# A nanobody against a Pezizales adaptor protein

The surface covered by this nanobody (VHH) combines a largely nonpolar helix face, neighboring strands and loops bearing charged residues. It belongs to late endosomal/lysosomal adaptor and MAPK and MTOR activator 5 from Pezizales, and the sequence shown may be one domain of that protein.

Target: MDPSAITRFLDGVMASPSVSGAILINAQDGLCLGATGKAREDDAPQLLVASRKACDQDGVGCVQIRGGKVSLQLGEKVLVGVFKDV

Starting nanobody: QVQLVESGGGSVQAGGSLRLSCAASGSTFRDLIVGWFRQAPGKEREGVAALVGLVGFTYYANSVKGRFTVSLDNAKNTVYLQMNSLKPEDTALYYCAAVPRFGPGLLRPELYDYWGQGTQVTVSA

Folding the sequences together gives this model.
Amino acid sequence: MDPSAITRFLDGVMASPSVSGAILINAQDGLCLGATGKAREDDAPQLLVASRKACDQDGVGCVQIRGGKVSLQLGEKVLVGVFKDV
Amino acid sequence: QVQLVESGGGSVQAGGSLRLSCAASGSTFRDLIVGWFRQAPGKEREGVAALVGLVGFTYYANSVKGRFTVSLDNAKNTVYLQMNSLKPEDTALYYCAAVPRFGPGLLRPELYDYWGQGTQVTVSA
């Protein structure tokens, strides 16, 4: 995957109102593909584990980490986390 | 102002294949999130597949995984839905939809701003 496309994608997510961080995670192994804002690369394993319990059949879920709210979109290959201001 | 036009619908026997197309004007699909939706008579509109144009991420409803494939041809600014192993329950009016911003809920119609008029798919037993 093109690293500059990942950066542009995450920047686009950050442009939405109330978004304070964004993270892209390989859904099969939990490796962070990119993180920006309040997201940290080392959030990735916890978010992947949480997503498998919290996400519905459409891959949509929400969890809290480090006191913040993270909205999730889980796919077969990637997990996207969107950090919101509390 | 994005305009979307679906094509490729038709009638096919169960087990057959069809490929739907969605052409866009007013924006490029590379800059959009694209969803395919369908609605059978008497049922609610449901998400089938989605594609994030910039990075190529794809999402599928459980009912179509392994049978349907969404893809993007950037040169033609066209998104495709390849539908294989069709079943009578796939019979529906199929819609292409788009939105410029990512958010969770890619298979939910509420995310999408722009909609085509739909193309009919009919699968006979």

All structures and outcomes here are computed predictions, not assay measurements. Numbering runs sequentially along each chain rather than by an antibody scheme. Every edit is to the binder, and each candidate is compared with the reference, the best design so far.

At the start, CDR2 lies against the target's helix around F9, while CDR3 crosses the strand carrying target Q73 and reaches target D56 and D58.

## 1. P104F

P104F is disfavored by the calculation. In CDR3, proline touches target S71, L72, Q73 and V82; phenylalanine keeps these and adds V60. Binder F57 meanwhile loses target M1 and L24, but the contacts give no clear reason for the decline.

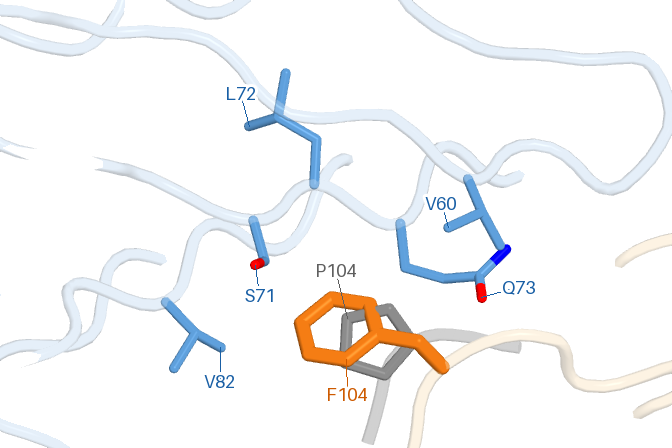
P104F beside target V60, S71, L72, Q73 and V82, with the old side chain gray, the new one orange and the target blue. Here and below, any dashes link polar atoms that lie close in one sampled model; the text counts only contacts that most of the models share.

## 2. G56D/Y59F/P104F

G56D/Y59F/P104F ranks higher and becomes the reference. In CDR2, D56 meets target M1 where glycine had no stable partner, and the ring at 59 moves from target Q73, L74 and G75 to D58 and G59. F104 again reaches target V60. Since P104F alone ranks lower, one or both CDR2 edits appear to be needed.

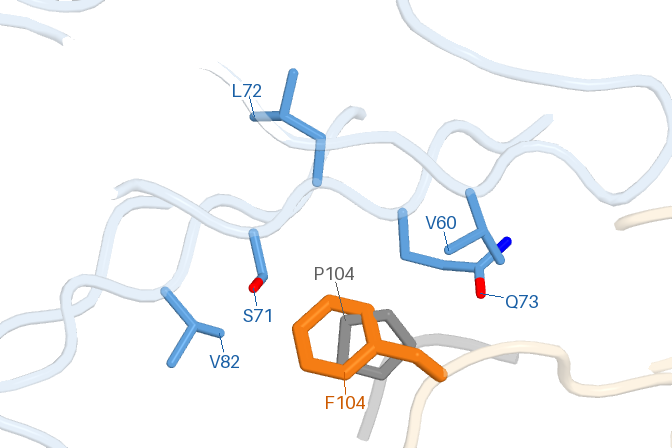
P104F with target V60, S71, L72, Q73 and V82.

## 3. D56G/F59Y/G105A

D56G/F59Y/G105A is inferior by the score. Position 56 gives up target M1, while Y59 adds hydrogen bonds to the backbone of target Q57 and G59. In CDR3, A105 keeps its backbone bond to target Q73 and gains target D58. Added contacts do not guarantee improvement, and no single edit can be blamed.

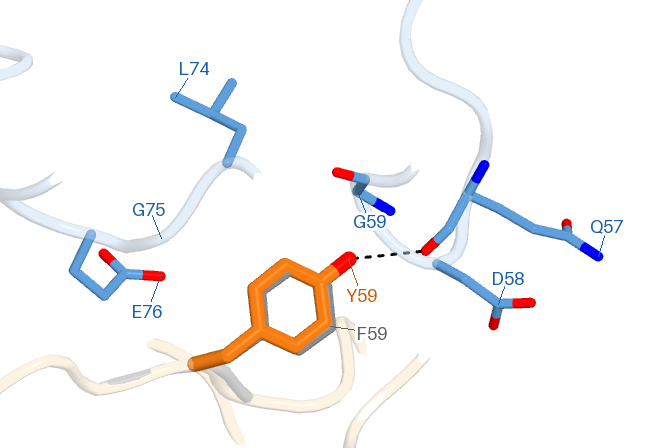
F59Y near target Q57, D58 and G59.

## 4. D31S/F104L

D31S/F104L ranks lower. Serine in CDR1 removes the salt bridge to target R8, and leucine retains only S71 of the strand residues that F104 covers. Either the lost charge pair or the reduced packing could be responsible.

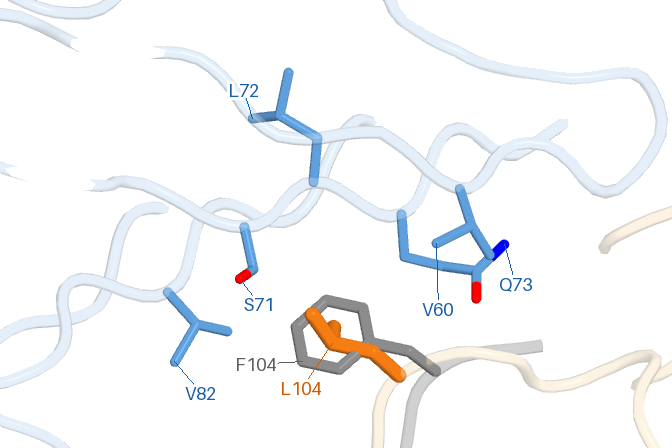
F104L against target V60, S71, L72, Q73 and V82.

## 5. F57H/F104S

The calculation strongly disfavors F57H/F104S. In CDR2, histidine keeps target V78 and gains K77 but leaves Q73, L74 and G75. S104 only grazes target V60 and S71. Both edits put polar groups in place of nonpolar rings, a plausible cost that cannot be apportioned between them.

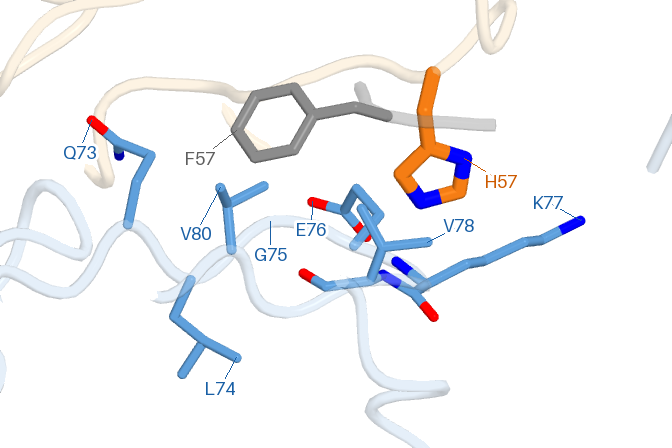
F57H alongside target Q73, L74, G75, K77 and V78.

## 6. F102T

F102T ranks far lower. This CDR3 phenylalanine spans target F9 and V13 on the helix and Q73 and V80 on the strands, whereas threonine reaches only V13. A short, partly polar side chain seems unable to bridge the two.

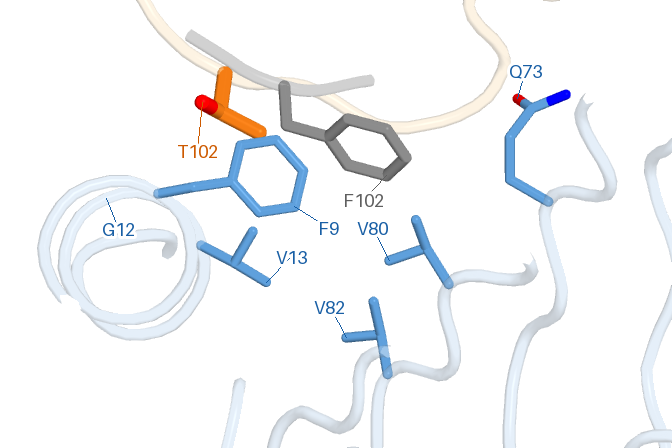
F102T among target F9, V13, Q73 and V80.

## 7. F57L

F57L is superior by the score and is carried forward. Leucine keeps target V78 while releasing Q73, L74 and G75, and binder R108 gains packing against target D58. A smaller nonpolar group may fit more easily here, although the contacts alone do not explain the gain.

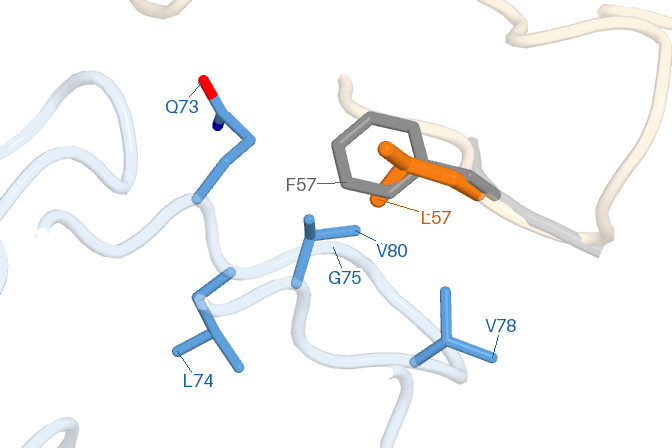
F57L near target Q73, L74, G75 and V78.

## 8. F104W

F104W is heavily disfavored by the calculation. Tryptophan retains target S71 and V82 but loses V60, L72 and Q73. The larger ring touches less of the target, suggesting that it cannot settle where phenylalanine does.

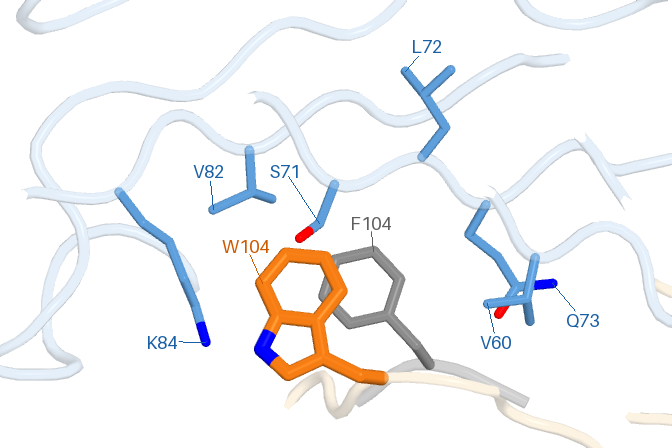
F104W with target V60, S71, L72, Q73 and V82.

## 9. V55T

With V55T, the design ranks much lower. This CDR2 valine contacts target M1, F9 and L24; threonine keeps F9 and shifts to A5. The salt bridge from binder D31 to target R8 and the backbone bond from binder T58 to target E76 also disappear. The two side chains are similar in size, so a hydroxyl in nonpolar surroundings is the likely problem.

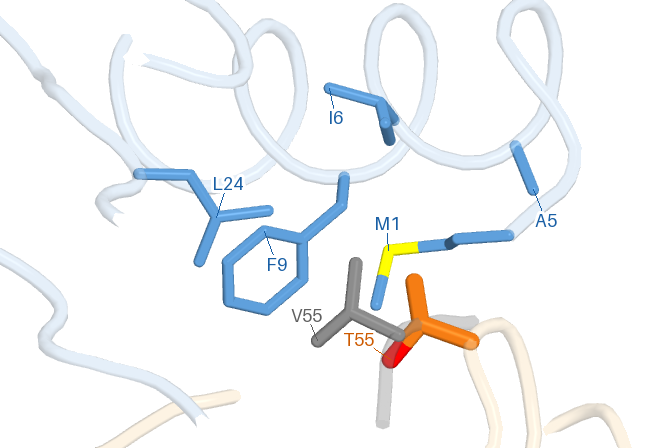
V55T amid target M1, A5, I6, F9 and L24.

## 10. I33V/V55I

I33V/V55I ranks about level with the reference, which stays in place. Position 33 in CDR1 has no stable target partner before or after. Isoleucine at 55 meets the same target M1, F9 and L24 as valine, consistent with a site that tolerates slight growth if it stays nonpolar.

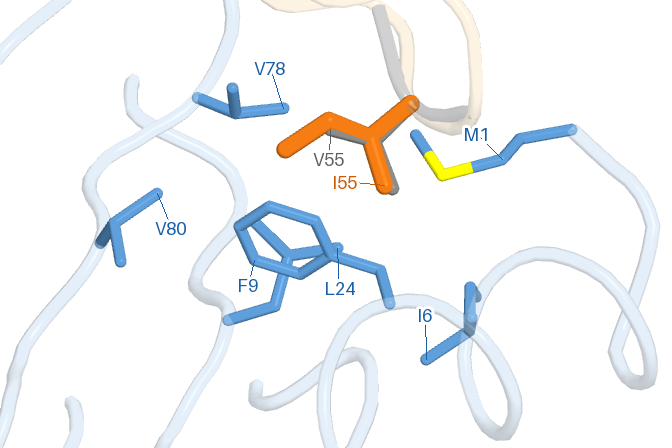
V55I facing target M1, F9 and L24.

## 11. F102V

By the score, F102V is far inferior. Valine holds target F9 and V13 but loses Q73 and V80. As with threonine, the strand contacts vanish, so nonpolar character without reach appears insufficient in this setting.

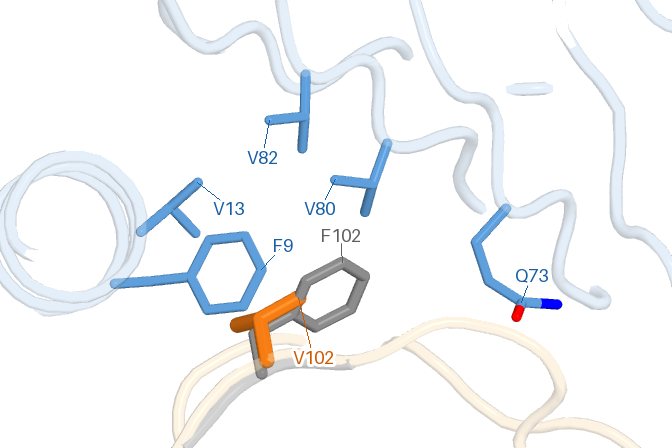
F102V among target F9, V13, Q73 and V80.

## 12. F59Y/F102V/L106S

The calculation finds F59Y/F102V/L106S roughly equivalent to the reference, and it is not adopted. V102 touches only target F9 and G12, while Y59 adds a hydrogen bond to the backbone of target G59. In CDR3, S106 trades packing on target Q73 for a hydrogen bond to target D58, which the backbone of binder L107 also engages. These polar contacts may offset the cost of F102V.

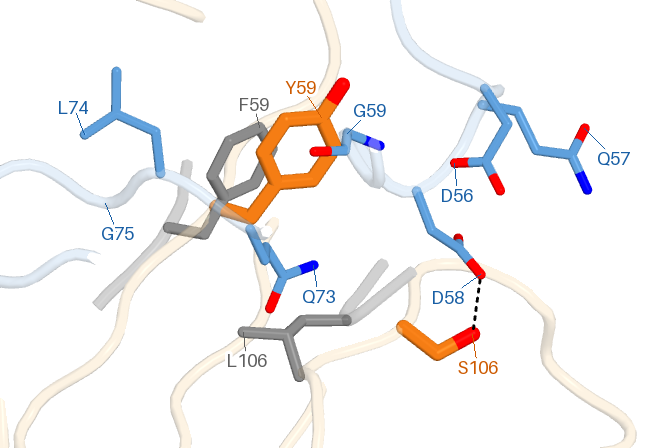
F59Y and L106S near target D58, G59 and Q73.

## 13. F59Y

On its own, F59Y ranks lower. The ring still rests on target D58 and G59, and tyrosine adds hydrogen bonds to the backbone of target Q57 and G59. These may not repay the cost of taking the hydroxyl out of water. The compensation in candidate 12 therefore probably involves L106S.

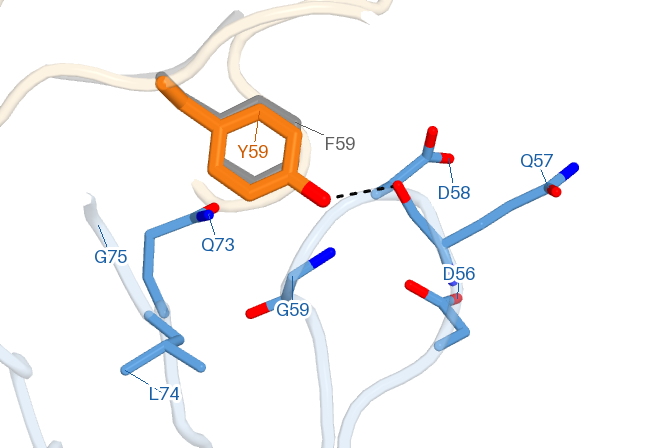
F59Y beside target Q57, D58 and G59.

## 14. F29L/V99N

The calculation favors F29L/V99N, making it the reference. Neither position 29 in CDR1 nor 99 in CDR3 contacts the target steadily, before or after. An effect on loop shape is possible, but the contacts offer no explanation and do not separate the edits.

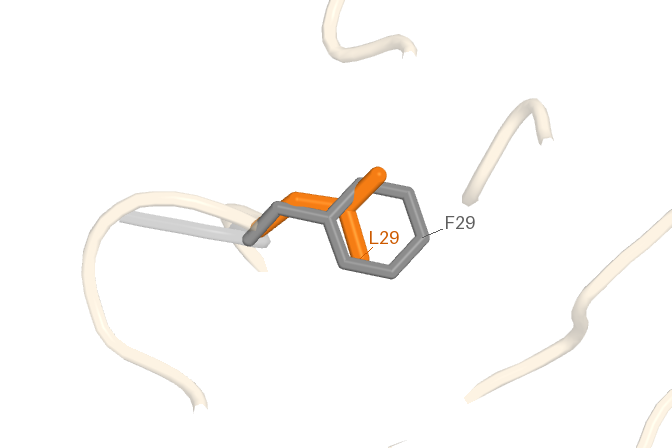
F29L, with no target residue near enough to be drawn.

## 15. L57P

L57P ranks far below the reference. Proline touches target V78 just as leucine does, so the contacts do not account for the drop. Its restricted backbone and missing amide hydrogen may distort CDR2.

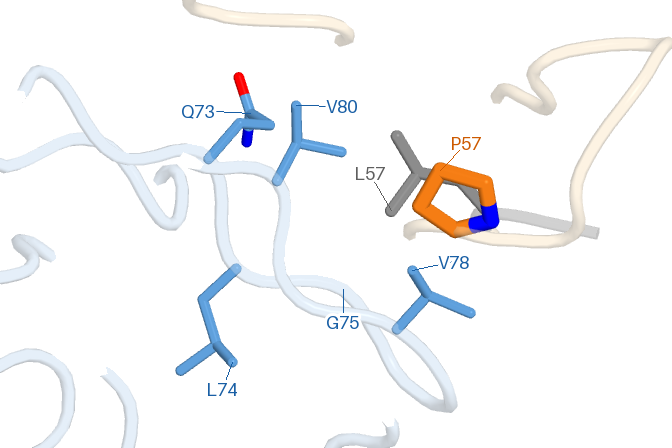
L57P near target G75, V78 and V80.

## 16. L54H/F104W

L54H/F104W is markedly inferior by the score. In CDR2, histidine keeps target A5 and F9 but loses R8. W104 loses target V60, and binder R30 no longer pairs with target D2. Because F104W is already costly alone, the effect of L54H remains uncertain.

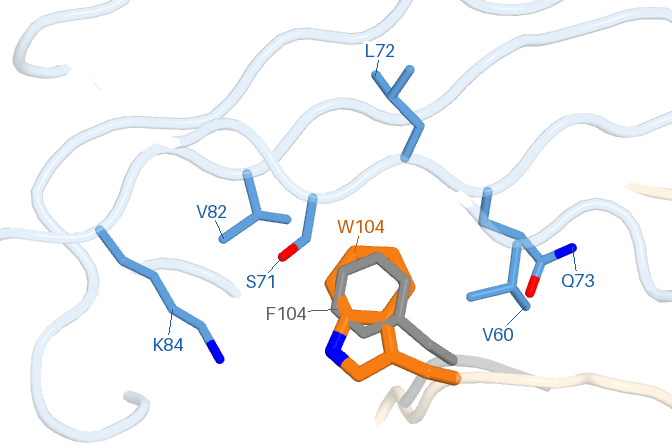
F104W against target V60, S71, L72, Q73 and V82.

## What this target wants

The best design is candidate 14, which carries F29L/G56D/F57L/Y59F/V99N/P104F. It ranks far above the start, with a confidently predicted interface.

Final nanobody: QVQLVESGGGSVQAGGSLRLSCAASGSTLRDLIVGWFRQAPGKEREGVAALVGLVDLTFYANSVKGRFTVSLDNAKNTVYLQMNSLKPEDTALYYCAANPRFGFGLLRPELYDYWGQGTQVTVSA

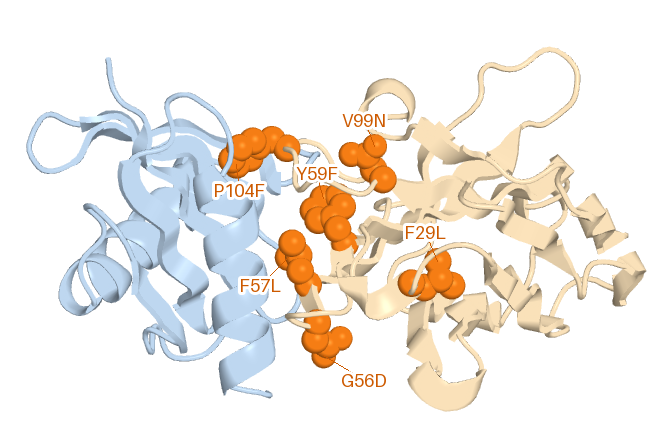
The final complex, with the target pale blue, the binder pale orange and side chains that differ from the start as orange spheres.

The predictions favor a nonpolar center. Binder F102 links the target's helix to its strands, and valine or isoleucine at 55 covers target M1, F9 and L24, with binder V52 and L54 also on F9. Leucine suits 57, against target V78. Phenylalanine is preferred at 59, over target D58 and G59, and at 104, over target V60 and V82, though these two enter only together with G56D.

Polar contacts surround this center in the final model. Binder R30, D31 and D56 pair with target D2, R8 and K77, respectively, and binder R108 with target D56 and D58. Backbone bonds join binder T58 to target E76 and binder G105 to target Q73. None of these is tested in isolation.

The predictions disfavor threonine at 55, proline at 57, tryptophan at 104, and either tyrosine at 59 or a short side chain at 102 without compensating edits. Overall, they favor closely fitted nonpolar side chains over added bulk or extra hydrogen bonds alone.